# Fitting a nanobody to a helical site on a Holdemania protein

The chemical problem here is that greasy and polar groups share one surface. Leucine and phenylalanine side chains favor burial, while nearby glutamines and backbone groups need hydrogen-bond partners once their water is displaced. This largely helical site belongs to a glyoxalase/fosfomycin resistance/dioxygenase domain-containing protein from Holdemania, and the binder is a 121-residue nanobody.

Target sequence: MQSMVVFYQCRSLAATDAFYIQQLGLKLWHIQNGCHIYDSGYGYLGFVETDHFELPAYSCISFNCENCAEVDRLYETFKGTEGVRAPQRHPQFAVYSFFIQDPDGYTVEFQKILEEGEQ

Starting nanobody: QVQLVESGGGVVQPGRSLRLSCAASGFIISNSPMGWYRQAPGKQRELVASIGVITDGTYYADSVKGRFTISRDNSKNTMYLQMNSLKPEDTAVYYCAKNNLKSNDGAYDVWGQGTQVTVSS

Modelled complex:
């Protein structure tokens, strides 16, 4: 086994490319008919274009940041975008994160998983 | 005020190199997805290269892969396009652009005025 890909549906590969490649900086790793696979350097995300798109009831594409400062820097990039709220420390989970949406409404998270004693 | 200024264009022989610069003011260049576009006479403007915000990941159009390199120098708030092994078909006006994160549609909202690159013998 060399790697894995998680697949999603999308409305438009052009819009999905603009978000994951141009905005986020993922590489276009593989092209198939109606399907693009992106390499994040940490795993693969695949998107299949469909005329019959349905957003799943729940999904979260989460990127693990090196530290809380990286979470804050990324928030400064996306703040002012509709629906984007400041990073929060989650008392129930040892994480510091914020959320954005991709073009189809998939939840994208930028998080730092806090180590024991880390505040 | 957000501003982008391109420089480094010129007339060069085939096989030579040029380095384009895009100086940014009014924002921190590392906080924004950035791109280089070009427009040849009679053609539509096309994306040549881009650089994102989370991985320093880069995109290149197939026609320039292996010859062009996009980069940024955050200390100078400047983006670069290193263009090697230039060909006559690379002749165009080159623009740098800032991606509009607020629209979530991948649109670029700030453009430079452009710099001419001419590759001819």
């Amino acid at each position: 086994m060399q790697s894995m890909v998680v697949f999603y549906q999308c409305r438009s590969l052009a819009a999905t490319d603009a978000f994951y490649i141009q905005q986020l900086g993922l590489k276009l790793w593989h092209i198939q008919n109606g399907c693009h696979i992106y390499d994040s350097g940490y795993g693969y995300l695949g998107f299949v274009e469909t005329d019959h798109f349905e957003l799943p009831a729940y999904s979260c594409i989460s990127f693990n940041c090196e530290n809380c400062a990286e979470v804050d820097r990324l928030y400064e990039t996306f703040k002012g975008t509709e629906g984007v709220r400041a990073p929060q420390r989650h008392p129930q989970f040892a994480v510091y994160s914020f959320f954005i949406q991709d073009p189809d409404g998939y939840t994208v998270e930028f998080q730092k998983i806090l180590e024991e004693g880390e505040q | 005020q957000v501003q982008l200024v391109e420089s480094g264009g010129g007339v060069v022989q085939p096989g030579r190199s040029l380095r384009l610069s895009c100086a940014a003011s009014g924002f921190i260049i590392s906080n924004s997805p950035m791109g280089w576009y070009r427009q040849a006479p009679g053609k539509q403007r096309e994306l040549v290269a881009s650089i994102g915000v989370i991985t320093d990941g880069t995109y290149y159009a197939d026609s320039v892969k292996g010859r062009f390199t996009i980069s940024r120098d955050n200390s100078k708030n400047t983006m670069y396009l290193q263009m090697n092994s230039l060909k006559p078909e690379d002749t165009a006006v080159y623009y740098c652009a800032k991606n509009n994160l607020k629209s979530n549609d991948g649109a670029y909202d700030v453009w430079g005025q452009g710099t001419q690159v001419t590759v001819s013998s």

All structures and binding outcomes here are predictions, with no experiment behind them. Numbering runs sequentially along each chain and follows no antibody scheme. In each round, a script makes one or more substitutions in the best binder so far, called the running best.

## CDR3 and CDR1 contacts

Round 1 is Y108L, under which the predicted affinity moves sharply downward. Binder Y108, in CDR3, hydrogen-bonds to target Q22. A leucine side chain cannot make that bond, which may explain the drop, although the variant has no reliable pose to inspect.

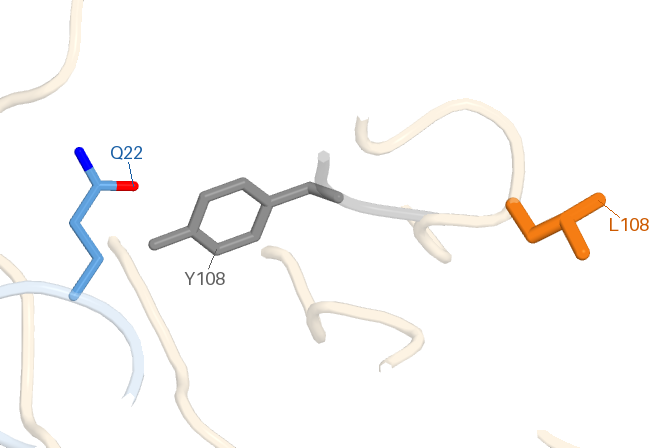
Y108L laid onto the earlier design's pose, with the old side chain in gray, the new one in orange and target Q22 in blue. Here and below, any dashes link polar atoms that lie close in one sampled model; a bond that most other predictions lack is treated as absent in the text.

Round 2 modifies CDR3 through K102N, and the modelled affinity falls. Binder K102 only grazes target G80 and T81, and the variant cannot be placed with confidence. Asparagine is shorter and uncharged, but such light contacts do not explain the loss.

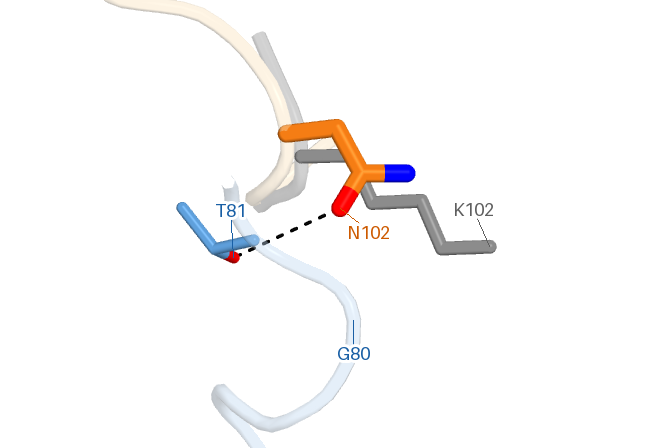
K102N beside target G80 and T81.

Round 3 tries N31S, which is predicted to bind worse than the running best. Binder N31, in CDR1, hydrogen-bonds through its backbone to target T77. Serine has the same backbone, so the cause may be a change in loop shape, though the new pose is too uncertain to tell.

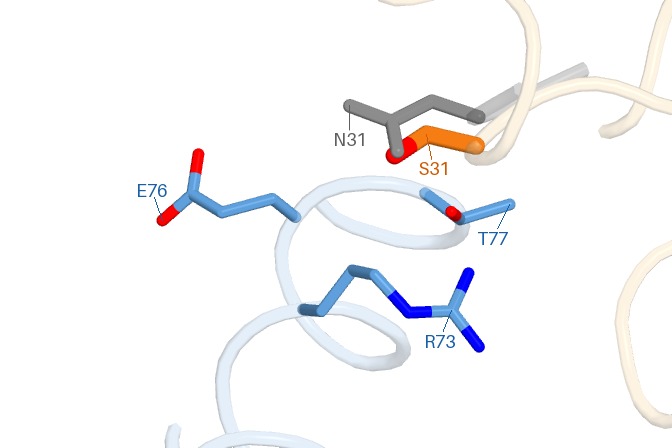
N31S with target R73, E76 and T77.

## CDR2 and the loops around target Q23 and L24

Round 4 combines S30R, T55F and N99T, and the computed interface binds far worse. Beforehand, binder S30 brushes target R73, binder T55 hydrogen-bonds to the backbone of target G25, and binder N99 lies against target Q23 and hydrogen-bonds to it. Phenylalanine lacks the hydroxyl at 55, and threonine lacks the amide at 99. Either could matter, but no dependable pose emerges and no substitution is isolated.

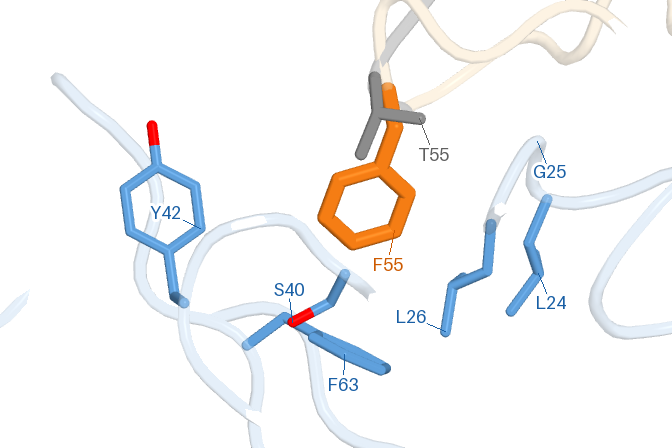
T55F among target L24, G25, L26 and F63.

In round 5, the binder carrying Y59V and N100T compares very unfavorably with the running best in predicted binding. Binder Y59 rests on target I21, while binder N100 skims target Q23. Valine may be too short to replace the ring, but with the pose unresolved, either change could be responsible.

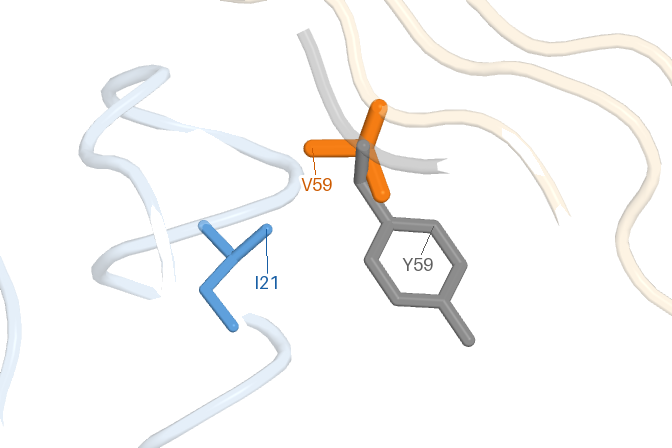
Y59V next to target I21.

Under P33V and Y59F, in round 6, the expected affinity moves steeply downward. Binder P33 sits against target Q23, and binder Y59 against target I21. Valine puts a branched side chain into CDR1, while phenylalanine keeps the ring and drops the hydroxyl. The variant finds no clear placement, and the two effects cannot be separated.

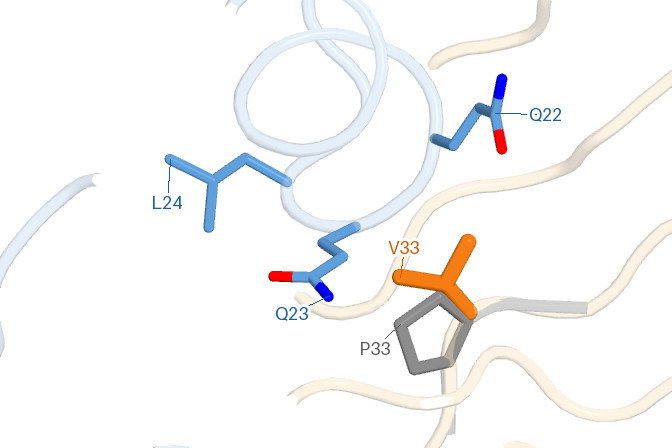
P33V laid onto the earlier design's pose, with target Q22, Q23 and L24.

Round 7 alters CDR3 through K102H and G106A, and the predicted affinity falls. Binder K102 lightly touches target G80 and T81, as binder G106 does target A18, Q22 and Q23. Losing lysine's charge or glycine's backbone freedom might hurt, but there is no trustworthy pose to check.

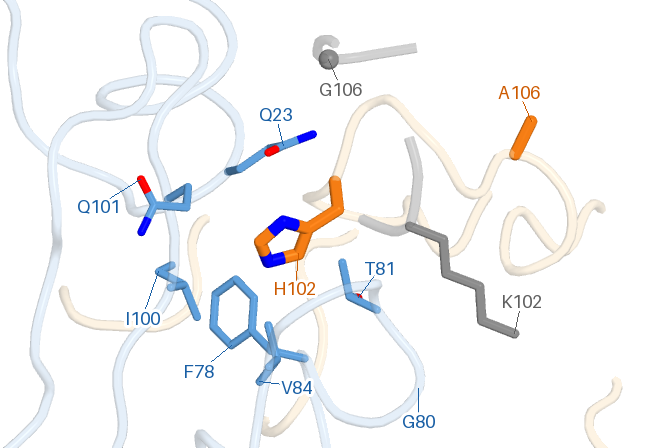
K102H and G106A, with target residues including Q23, F78, G80 and T81.

Round 8 brings P33A, I54T and D105E, a variant predicted to bind far worse than the running best. Binder I54 nestles among target L24, L26, F63 and F110, where threonine's hydroxyl would probably be costly to bury. However, binder P33 also leans on target Q23, and binder D105 grazes target A18. With three changes and an uncertain pose, I54T is only a suspect.

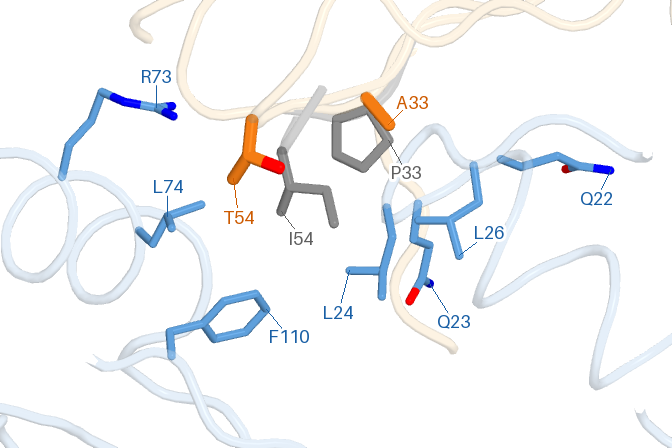
I54T and P33A laid onto the earlier design's pose, near target Q23, L24, L26 and F110.

For V53T alone, in round 9, the modelled interface binds far worse. Binder V53 tucks against target L24, T77 and F78, while its backbone hydrogen-bonds to target R73 and to the backbone of target Q23 and L24. Threonine has nearly valine's shape, with a hydroxyl replacing a methyl, yet no convincing pose remains. The likely lesson is that this spot tolerates polarity poorly.

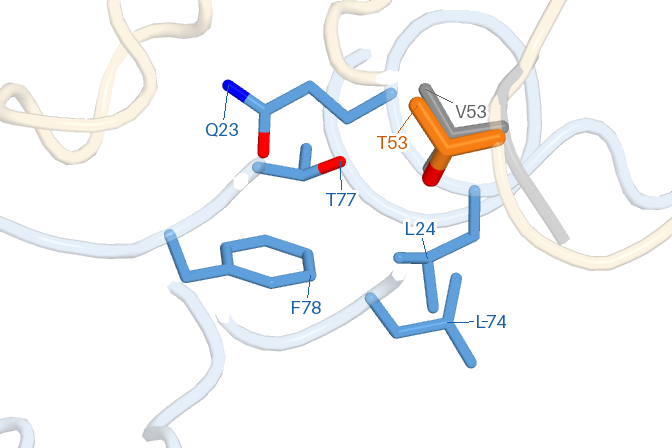
V53T surrounded by target Q23, L24, L74, T77 and F78.

In round 10, the binder carrying P33A, I54L and N104R compares favorably in computed binding with the running best, until now the starting design. Binder A33 still meets target Q23. Binder L54 keeps the backbone bond and side-chain contact with target L24, and touches target L74 in place of L26, F63 and F110. Binder N104 hydrogen-bonds to the backbone of target Q101, whereas the longer R104 both bonds to that residue and lies against it.

Hydrogen bonds from binder T55 to target G25 and from binder Y108 to target Q22 are lost, so the new contacts presumably compensate. All three substitutions carry forward, and none can take sole credit.

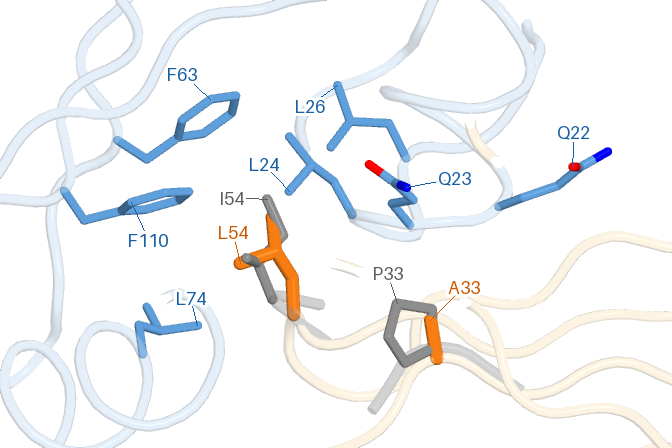
I54L and P33A, with target residues including Q23, L24, F63, L74 and F110.

## The edges of the interface

Under K102L, in round 11, the predicted affinity moves downward. Binder K102 now skims target K79 and T81, whereas leucine settles against T81. Closer contact evidently need not help. Lysine may simply suit this peripheral position, which would also fit the asparagine and histidine results.

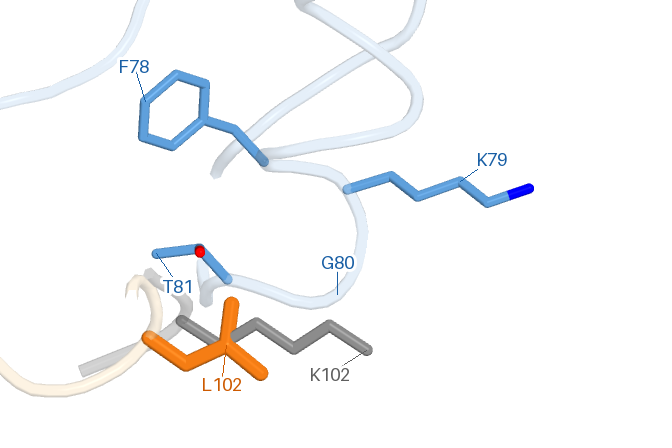
K102L beside target F78, K79, G80 and T81.

Round 12 changes the binder through T55E, G57R and K102V, and its expected affinity falls a long way. The original residues have only glancing contacts: T55 with target E70, G57 with target G25, and K102 with target K79 and T81. A glutamate near target E70 could be repelled, but that is a guess, given the accompanying changes and the lack of a secure pose.

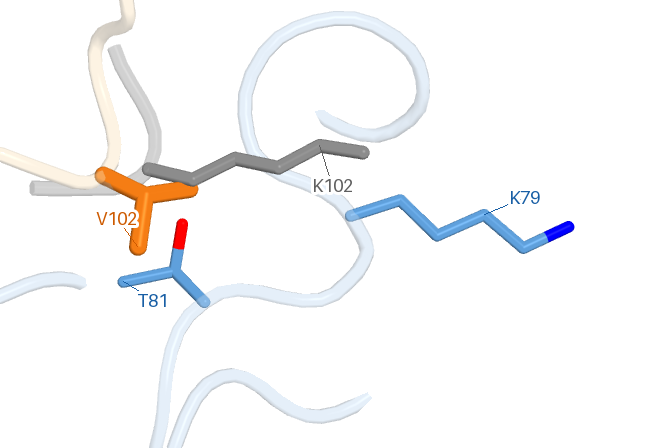
K102V laid onto the earlier design's pose, near target K79 and T81.

Round 13 pairs G57H with N100R, and next to the running best this variant is predicted to bind much worse. Binder G57 just reaches target G25, and binder N100 just reaches target Q23. Both replacements are larger and might crowd the interface or distort their loops, though the complex is too uncertain to show it.

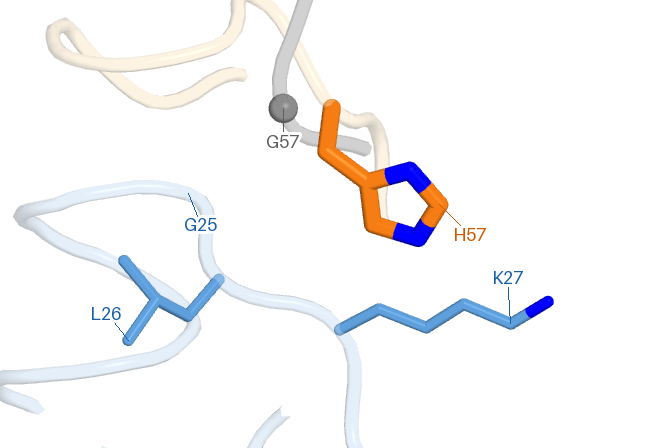
G57H alongside target G25, L26 and K27.

For G106L, in round 14, the computed interface binds far worse. Binder G106 brushes target A18, Q22 and Q23, and the variant has no well-defined placement. A light contact at glycine need not mean spare room, since the lack of a side chain may be what lets CDR3 approach this helix.

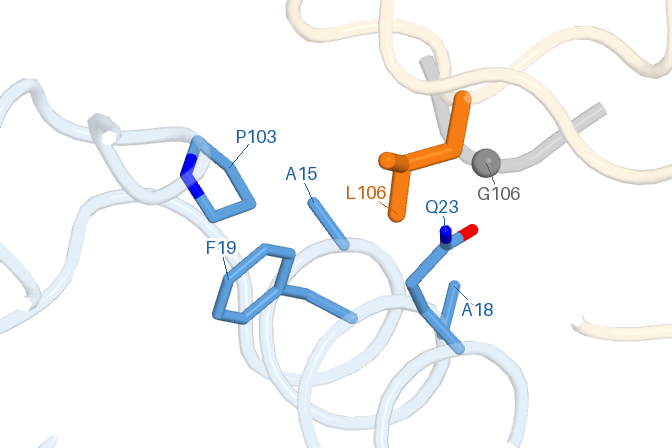
G106L with target A15, A18, F19, Q23 and P103.

## The surface around target Q23 and F78

In round 15, the binder carrying S32A and S103K compares favorably with the running best in modelled binding. Binder position 32 has no consistent target contact as serine or alanine. Binder S103 only grazes target Q23, but K103 hydrogen-bonds to it through the backbone, and binder R104 gains contact with target P103. This suggests that CDR3 sits differently, although either substitution could be the cause. Both are kept.

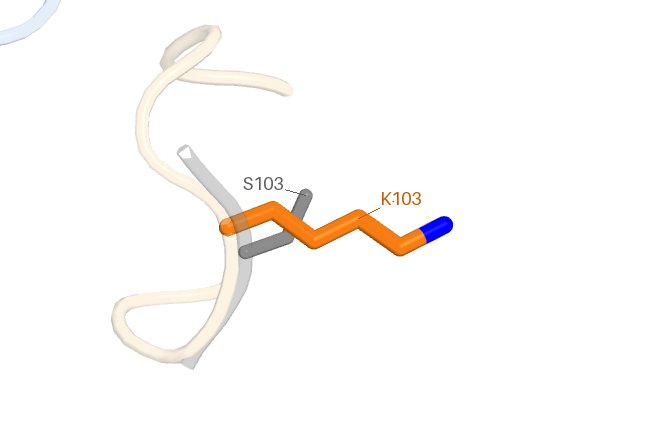
S103K, with no target residue near enough to be drawn.

Under V53I and Y59L, in round 16, the predicted affinity moves downward. Binder I53 keeps the backbone bonds to target Q23 and L24 and still touches target L24 and F78. It loses valine's contacts with target L74 and T77 and the bond to target R73, so the extra carbon may spoil the fit. Binder L59 still rests on target I21, but losing the ring could also contribute.

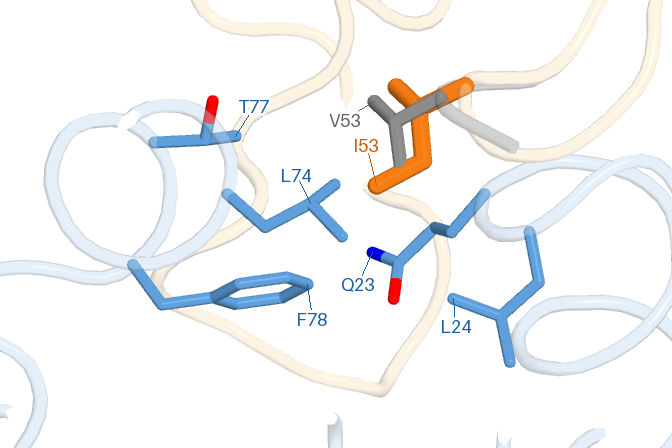
V53I among target Q23, L24, L74, T77 and F78.

Round 17 modifies the binder through G57Q, Y59D and N99R, and the computed affinity falls sharply. Glutamine adds bulk near target G25, aspartate puts a charge where a ring covers target I21, and arginine replaces an amide that hydrogen-bonds to target Q23. Each is plausibly harmful, and the variant yields no credible pose.

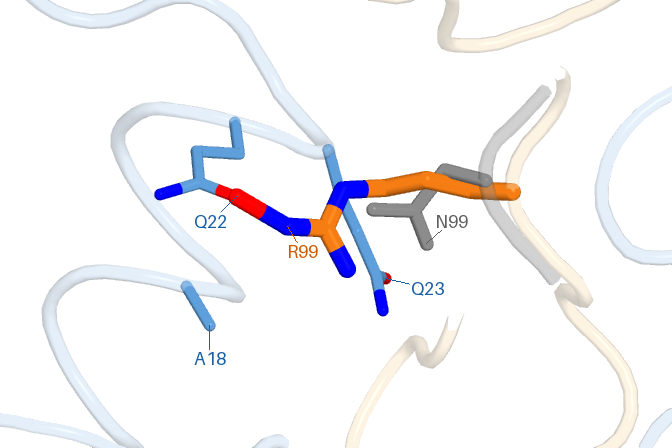
N99R near target A18, Q22 and Q23.

Round 18 applies G106L to the updated running best, and the variant is predicted to bind far worse. Where glycine skims target A18 and Q23, leucine presses against A18. Meanwhile, binder N100 and K103 lose their backbone bonds to target Q23, and binder R104 leaves target P103. This supports the inference that bulk here displaces the rest of the loop.

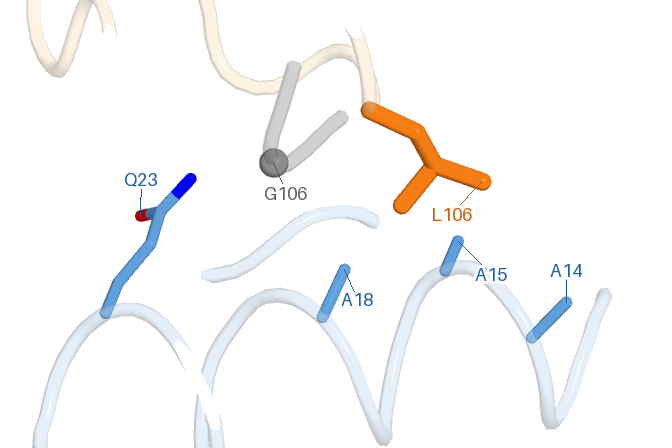
G106L with target A14, A15, A18 and Q23.

For L101M, in round 19, the modelled interface binds better. Both side chains reach from CDR3 to target Q23, T77 and F78, so the contacts alone do not explain the gain. Unbranched, flexible methionine may follow that surface more closely. The substitution is kept.

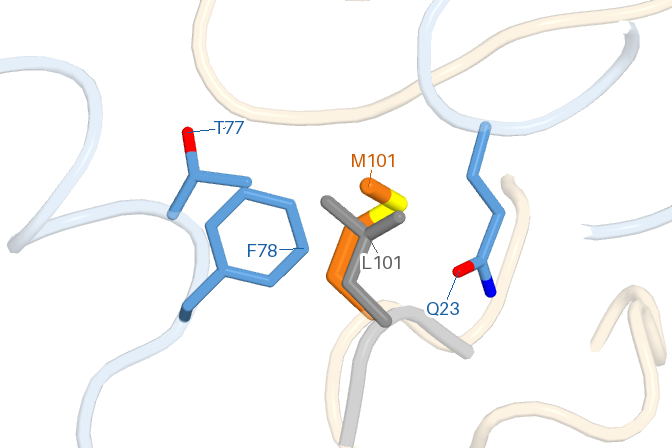
L101M against target Q23, T77 and F78.

## The interface as a whole

The overall best carries S32A, P33A, I54L, L101M, S103K and N104R. It is predicted to bind far better than the starting design, with moderate confidence in the modelled interface.

Final sequence: QVQLVESGGGVVQPGRSLRLSCAASGFIISNAAMGWYRQAPGKQRELVASIGVLTDGTYYADSVKGRFTISRDNSKNTMYLQMNSLKPEDTAVYYCAKNNMKKRDGAYDVWGQGTQVTVSS

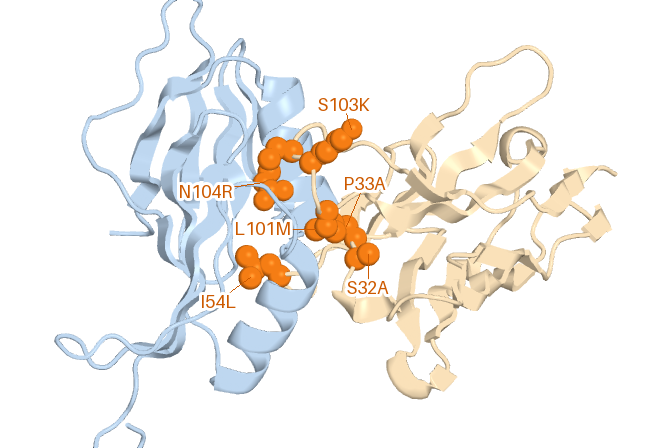
The whole final complex, with the target in pale blue, the binder in pale orange and side chains that differ from the start as orange spheres.

The predictions favor nonpolar side chains at binder positions 53 and 54, whose backbone pairs with the target's around Q23 and L24. Valine suits 53, and leucine at 54 ends up against target L24, F63 and F110. In CDR3, they favor methionine over leucine at 101, against target T77 and F78.

On the polar side, the favored design surrounds target Q23 with hydrogen bonds from binder N99 and the backbone of binder N100 and K103, while binder S50 and Y108 bond to target Q22. Binder Y59 covers target I21, and binder R104 stretches across target F19, F78, D102 and P103. Bear in mind that binder A32, A33, L54, K103 and R104 are supported only as parts of combinations.

The predictions argue against a hydroxyl at binder position 53, against leucine at 106 or 108, and against the replacements tried for binder N31 and K102. More tentatively, they favor leaving binder G57, Y59 and N99 alone, since every combination that changes them fares worse.